User: A tryptophan near the start of the target chain marks this site on an MftR C-terminal domain-containing protein from Arthrobacter cavernae.

The target: MPWGEFVRDTFANRPADEPVWDSLRISYEALLGLSESHGERQKRIMRVLTSTASLRARNLEKHLAWAQMLTPLVAGRLHGMDRQLRALTIVQASLACFDIALTSWADPDENRPPATLLAISFHELKH

The starting minibinder: MSLNSYFLEFLSESYQDALRYQPGFFDKDELRGLLRIAKLAAESPEEREKTERYEKVFREALREMED

Here is the predicted structure of the unmutated complex.
Amino acid sequence: MPWGEFVRDTFANRPADEPVWDSLRISYEALLGLSESHGERQKRIMRVLTSTASLRARNLEKHLAWAQMLTPLVAGRLHGMDRQLRALTIVQASLACFDIALTSWADPDENRPPATLLAISFHELKH
Amino acid sequence: MSLNSYFLEFLSESYQDALRYQPGFFDKDELRGLLRIAKLAAESPEEREKTERYEKVFREALREMED
């Protein structure tokens, strides 16, 4: 199952009156909620992915495709002026939180689950 | 979803790119990393069958870049 489509659909199904920042966090949490995929093997894979410059760049390009799917949905939930610019900002910031949470989680000394790190990251930028 | 499905999707997309483009589309470090990921990501025989197929293509691409 494509992860970008899963995130898009999860976000689209969130309550319309929920703050978009919370809806995005919950959507990424749904990806990360399965505990069996959070072992040392997965950390090793993530470290390979993030330590090889070309692979890291390709992974970030994949996340840009997610942003293209998410941005119009986020914009549709905003009120007021500059909705496109604000939606782009929100979505890109949320993906940075996701990337940082996974990269930080992959450290062998990190024992907390990825969802915990994601929540910390999102909280730092909470509006 | 599982984090392994995230890695398998990344591998699958890289595999399609490797079939479509010339070997120079990837650098050598990238191909070596993809091979390492492919060896680690499979959790079932079905997944292993897919990752072995991906490995063959990545290994051939790497070989073609070495003089």
């Amino acid at each position: 199952m494509p992860w970008g489509e899963f995130v898009r659909d999860t976000f689209a199904n969130r309550p319309a009156d929920e703050p978009v920042w919370d809806s995005l966090r919950i959507s990424y949490e749904a990806l990360l909620g399965l505990s069996e995929s959070h072992g040392e093997r997965q950390k090793r894979i993530m470290r390979v992915l993030t330590s090889t410059a070309s692979l890291r760049a390709r992974n970030l390009e994949k996340h840009l495709a997610w942003a293209q799917m998410l941005t119009p949905l986020v914009a549709g939930r905003l009120h007021g002026m500059d909705r496109q610019l604000r939606a782009l900002t929100i979505v890109q910031a949320s993906l940075a939180c996701f990337d940082i949470a996974l990269t930080s989680w992959a450290d062998p000394d990190e024992n907390r689950p990825p969802a915990t790190l994601l929540a910390i990251s999102f909280h730092e930028l909470k509006h | 979803m599982s984090l392994n499905s995230y890695f398998l999707e990344f591998l699958s997309e890289s595999y399609q790119d490797a079939l479509r483009y010339q070997p120079g589309f990837f650098d050598k470090d990238e191909l070596r990393g993809l091979l390492r990921i492919a060896k680690l990501a499979a959790e079932s025989p079905e997944e292993r069958e897919k990752t072995e197929r991906y490995e063959k293509v990545f290994r051939e691409a790497l070989r073609e870049m070495e003089d």

How should I read each mutant's outcome?

Expert: Structures and outcomes alike express a model's computed view of the interface, with nothing measured at the bench. Each mutant carries swaps in the binder and is compared with the reference, the best design so far.

User: Phe7 rests against target Gln42, Ile45 and Met46, and Phe25 against target Arg58. What do Phe7Lys and Phe25Lys do?

Expert: They are predicted to be severely damaging. No reliable binding arrangement emerges, possibly because lysine suits neither a greasy patch nor a positive neighbour.

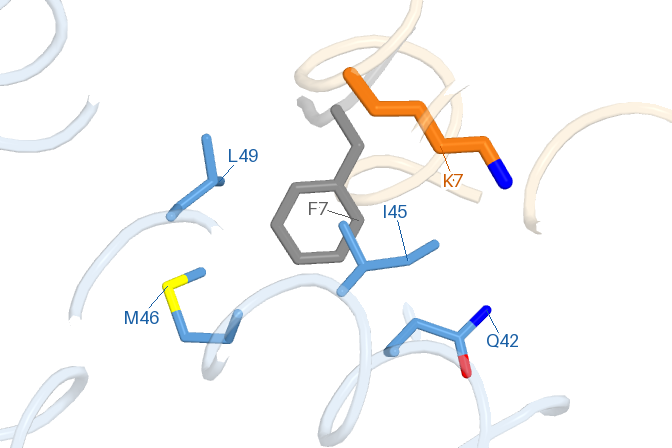
Phe7Lys beside target Gln42, Ile45 and Met46, with the old side chain gray, the new orange and the target's residues blue. The close-ups each come from a single predicted structure, whose polar contacts are dashed; the text goes by what most predictions agree on, which may be fewer bonds.

User: And Met1Pro with Ala42Pro? Binder Met1 touches target Trp3, Phe6 and Leu31, while Ala42's backbone hydrogen-bonds to target Arg41.

Expert: This pair is predicted to be tolerated, without displacing the reference. Pro1 adds target Leu34 and Pro42 loses the bond, perhaps an even trade.

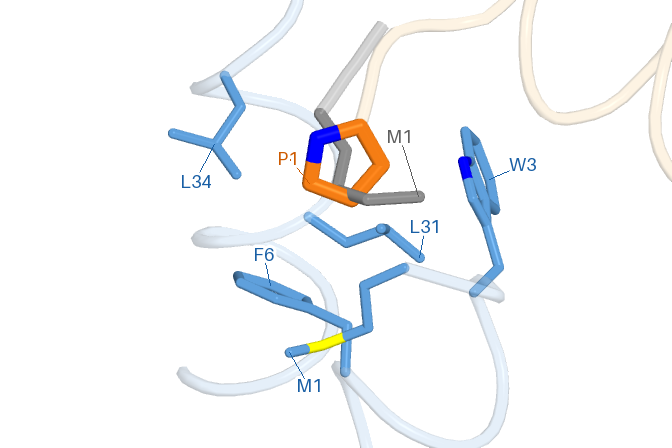
Met1Pro near target Trp3, Phe6, Leu31 and Leu34.

User: Ser2 grazes target Trp3. Tyr6 meets target Trp3 and Trp66 and hydrogen-bonds to target Asn59 and His63. What about Ser2Ala with Tyr6Ile?

Expert: The mutant is predicted to be damaging. Ala2 reaches target Leu34 and Ser35, but Ile6, against target Trp3 and Leu31, cannot supply tyrosine's hydrogen bonds, a plausible cost.

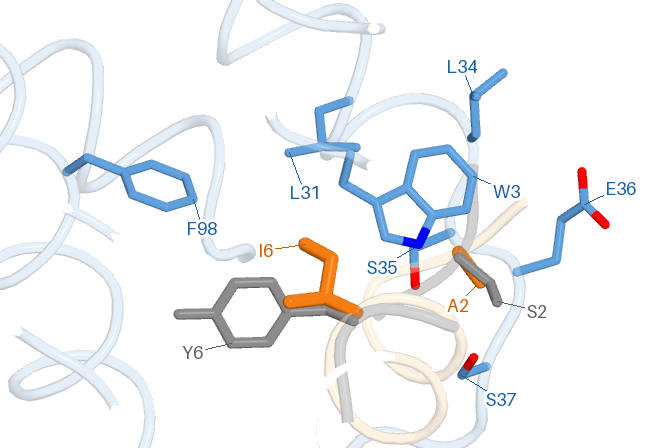
Tyr6Ile and Ser2Ala among target Trp3, Leu31, Leu34 and Ser35.

User: Suppose Tyr6Phe comes with Phe26Leu and Glu30Val? Phe26 touches target Arg58, which Glu30 salt-bridges while lying against target Ser54 and Leu55.

Expert: Together they are predicted to be highly damaging, leaving no dependable pose. Losing both hydroxyl and carboxylate may be responsible.

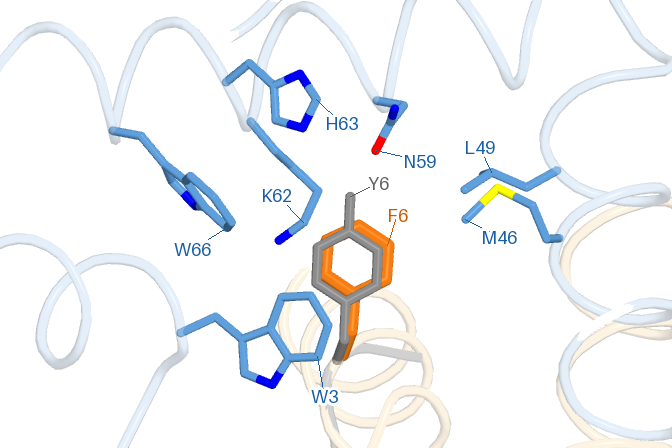
Tyr6Phe amid target Trp3, Asn59, His63 and Trp66.

User: How do Asn4Met, Phe7Asn and Phe10Leu fare? Asn4 skims Phe7's patch, and Phe10 nestles among target Leu49, Leu55, Arg58 and Asn59.

Expert: They are predicted to be severely damaging. The binder cannot be placed reliably, perhaps because its first helix loses two rings that cover nonpolar surface.

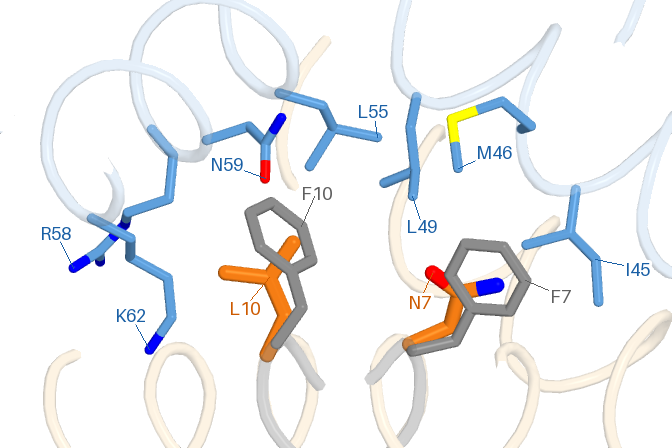
Phe10Leu and Phe7Asn facing target Ile45, Leu49 and Leu55.

User: Ser14 has no lasting target contact. What if Ser14Ala accompanies Ala42Pro, in the loop bonded to target Arg41?

Expert: This is predicted to be advantageous, and both swaps enter the reference. Pro42 keeps the backbone bond. Target Arg58 trades binder Phe25 and Phe26 for contact with Ala14 and a salt bridge to binder Asp17. That rearrangement may explain the gain, though neither swap appears alone.

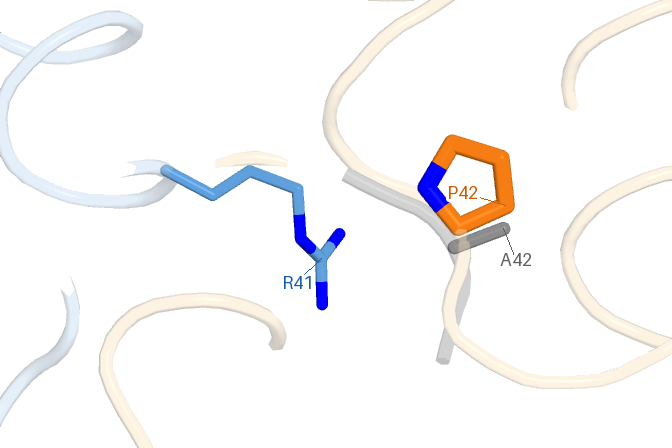
Ala42Pro beside target Arg41.

User: Phe25 now only brushes target Arg58, binder Leu34 touches target Leu55, and Leu40 contacts target Arg41 and Ile45. What of Phe25Asn, Leu34Ala and Leu40Gln?

Expert: The trio is predicted to be very damaging, with no credible complex. The second helix may need its leucines for nonpolar packing.

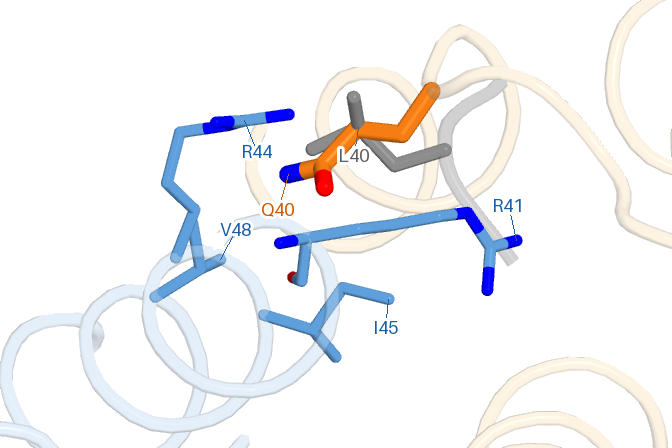
Leu40Gln near target Arg41, Arg44 and Ile45.

User: And Ser2Leu, Ser5Val and Phe10Ser? Ser2 grazes target Trp3, Ser5 hydrogen-bonds to it, and Phe10 covers target Leu49 and Leu55.

Expert: These are predicted to be severely damaging. Leu2 still grazes the tryptophan and Val5 leans on it. Ser10 hydrogen-bonds to target Lys62, which loses its salt bridge with binder Glu9. Serine probably leaves the ring's space unfilled.

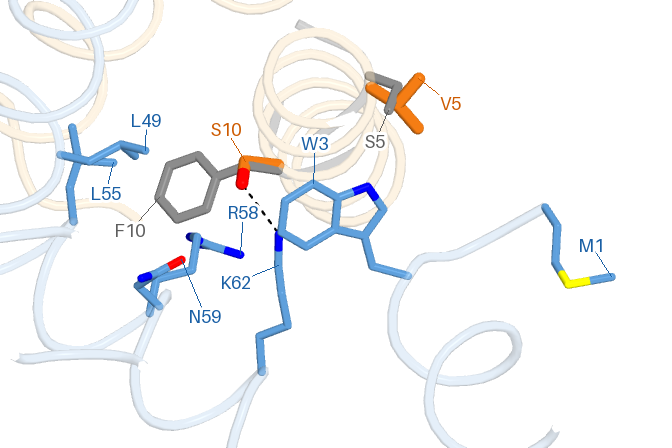
Phe10Ser and Ser5Val with target Trp3, Leu49, Leu55 and Lys62.

User: What follows from Tyr6Thr, Glu9Leu and Ala41Arg? Tyr6 bonds to target Asn59 and His63, Glu9 engages target Pro2, Trp3 and Lys62, and Ala41 skims target Ile45.

Expert: The combination is predicted to be highly damaging. No trustworthy pose remains, plausibly because the first helix surrenders several polar links.

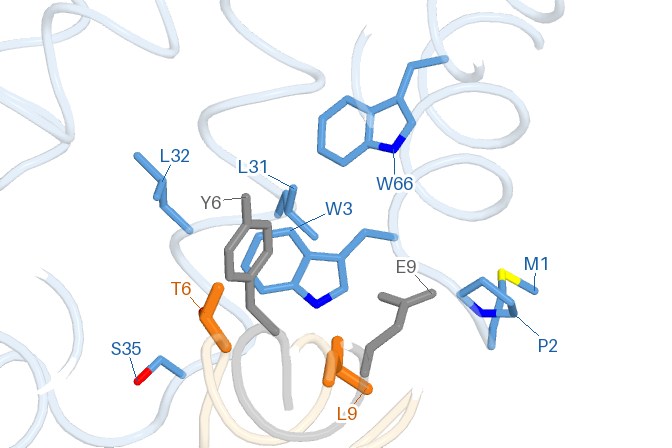
Tyr6Thr and Glu9Leu near target Pro2, Trp3 and Trp66.

User: Phe7's patch now includes target Leu49, Glu9 pairs with target Lys62, and Arg36 touches target Val48. How about Phe7Lys, Glu9Met and Arg36Val?

Expert: They are predicted to be severely damaging, and the binder's placement is uncertain. Burying a charge while removing a salt bridge is a likely cause.

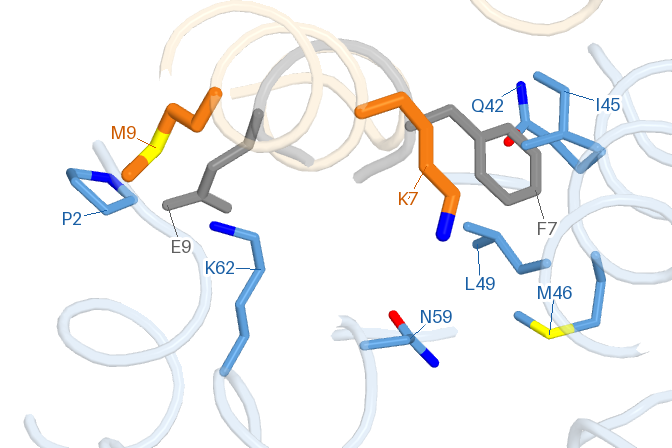
Phe7Lys and Glu9Met facing target Ile45, Met46 and Lys62.

User: What about Ser5Ile with Glu30Val, replacing the hydrogen bond to target Trp3 and a salt bridge to target Arg58?

Expert: That is predicted to be very damaging. Ile5 has no steady partner, Val30 retains only target Ser54, and binder Ala14 loses the arginine. One or both positions seem to need polar groups.

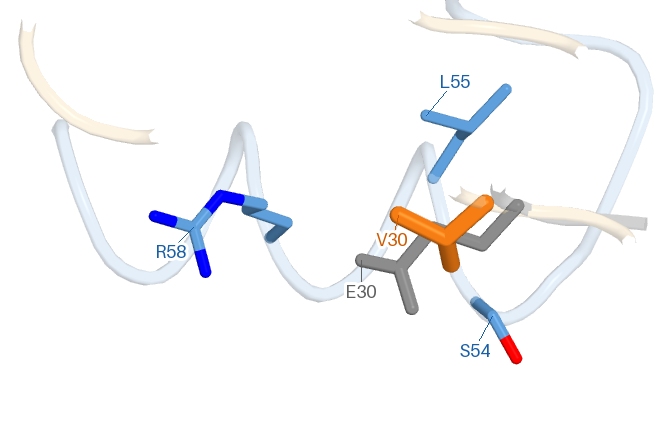
Glu30Val beside target Ser54, Leu55 and Arg58.

User: Leu3 touches target Gln42 and Trp105, Phe10 occupies its hollow by target Leu55, and Glu13 salt-bridges target Lys62. What do Leu3Ala, Phe10Met and Glu13Thr do?

Expert: They are predicted to be highly damaging. Ala3 meets only target Ser35, Met10 keeps just target Leu49 and Arg58, and Thr13 loses the bridge. Each loss could contribute.

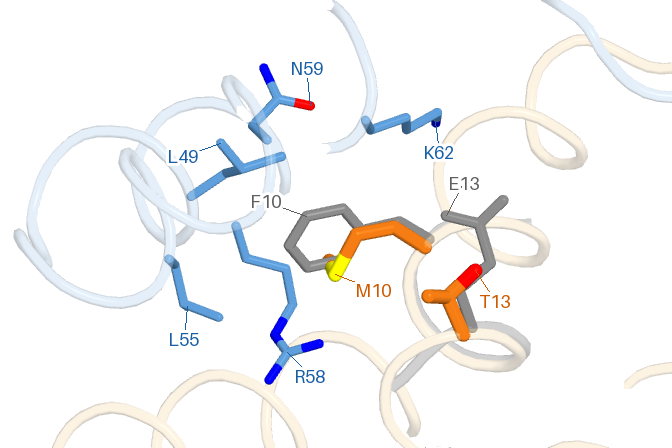
Phe10Met and Glu13Thr near target Leu49, Arg58 and Lys62.

User: And Phe26Leu, Asp29Glu and Ala41Ile? Asp29 rests on target Thr52, while Phe26 and Ala41 graze target Arg58 and Ile45, respectively.

Expert: This mutant is predicted to be tolerated, and the reference stands. All three replacements make only glancing contact, suggesting peripheral positions.

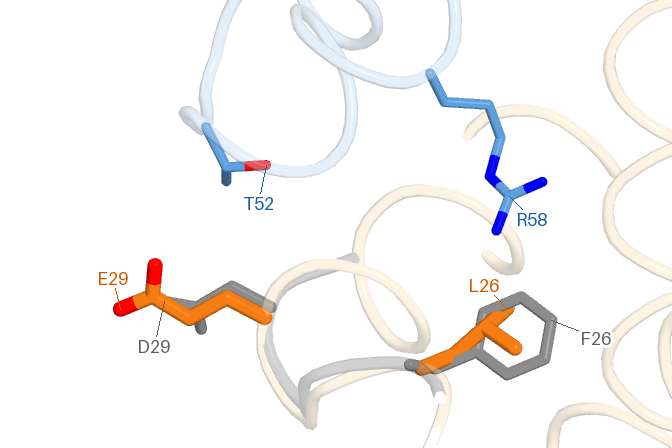
Asp29Glu and Phe26Leu by target Thr52 and Arg58.

User: Glu43 hydrogen-bonds to target Gln42. What if Glu43Pro joins Phe10Ile, in the hollow by target Leu55?

Expert: The pair is predicted to be severely damaging. Pro43 has no lasting contact, and Ile10 touches only target Leu49 and Lys62. A branched chain may be a poor substitute for the flat ring.

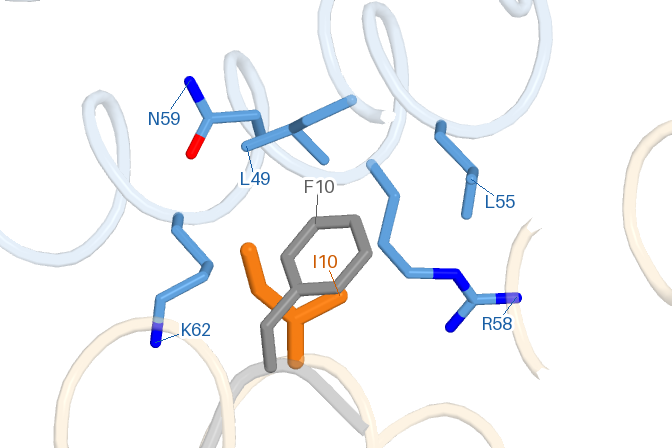
Phe10Ile among target Leu49, Leu55 and Lys62.

User: How do Leu3Phe, Phe26Leu and Ala41Leu fare? Leu3 lies against target Gln42 and Trp105, and the other two only brush the target.

Expert: They are predicted to be advantageous, and all three join the reference. Phe3 keeps both partners and adds target Trp3, Ser35, Leu102 and Pro114. The new leucines hardly engage, so fuller packing by the ring is the likeliest explanation, though no mutant isolates it.

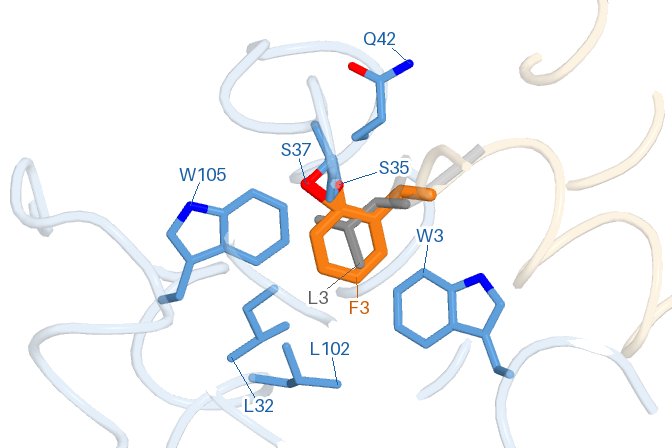
Leu3Phe amid target Trp3, Ser35, Gln42 and Trp105.

User: What about Met1Pro with Ser44Thr? Binder Met1 still touches target Trp3, Phe6 and Leu31, and Ser44 has no steady partner.

Expert: These are predicted to be tolerated but are not kept. Pro1 exchanges target Trp3 for target Leu34, apparently at little cost, while Thr44 stays unengaged.

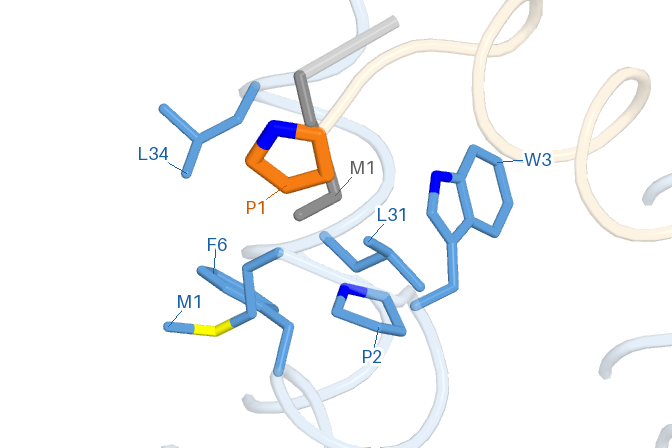
Met1Pro beside target Phe6, Leu31 and Leu34.

User: Ser2 skims target Trp3 and Ser35, Glu30 pairs with target Arg58, and Arg36 touches target Val48. What of Ser2Gln, Glu30Tyr and Arg36Phe?

Expert: The set is predicted to be very damaging. Gln2 meets target Ser35, Phe36 keeps target Val48, and Tyr30 covers target Ser54 and Leu55. Target Arg58 loses that salt bridge and its contact with binder Ala14, as with Ser5Ile and Glu30Val, which points to the missing charge.

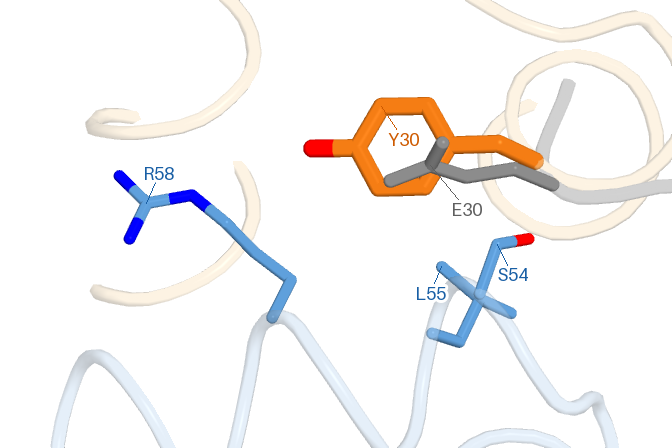
Glu30Tyr facing target Ser54, Leu55 and Arg58.

User: And Met1Pro, Lys56Arg and Asp67Ala? Only Met1 holds the target, around the target's Trp3.

Expert: They are predicted to be tolerated, leaving the reference unchanged. Pro1 again reaches target Leu34. Target Trp3 loses hydrogen bonds with binder Ser5 and Glu9, perhaps offset by a new one to binder Ser2's backbone.

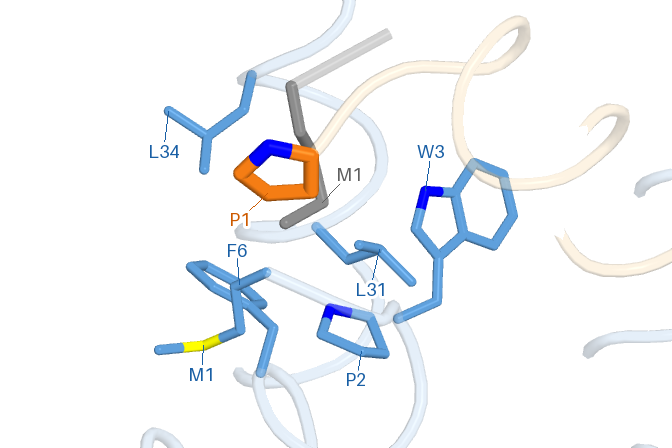
Met1Pro near target Trp3, Phe6 and Leu34.

User: Which design is best overall?

Expert: The predictions favor the reference carrying Leu3Phe, Ser14Ala, Phe26Leu, Ala41Leu and Ala42Pro, whose interface is confidently modelled: MSFNSYFLEFLSEAYQDALRYQPGFLDKDELRGLLRIAKLLPESPEEREKTERYEKVFREALREMED

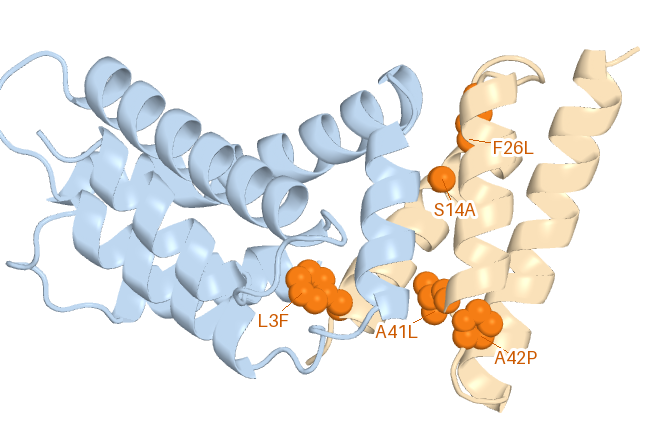
The whole final complex, with the target pale blue, the binder pale orange and side chains that differ from the start as orange spheres.

User: What does this target want from a binder?

Expert: The predictions favor an aromatic face on the first helix: Phe3 by target Trp105, Phe7 over target Ile45 and Met46, Phe10 by target Leu49 and Leu55, and Tyr6 bonding to target Asn59 and His63. They also favor acids around it, with Glu9 and Glu13 at target Lys62, and Asp17 and Glu30 at target Arg58, beside the binder's small Ala14. Binder Leu34, Ile37 and Leu40 add nonpolar cover from the second helix.

Binder positions 1, 26 and 29 appear more forgiving. Because swaps come in groups, individual roles remain inferences, but the predictions argue against putting charged or polar residues at position 7, removing the ring at 6 or 10, or giving up the acid at 30.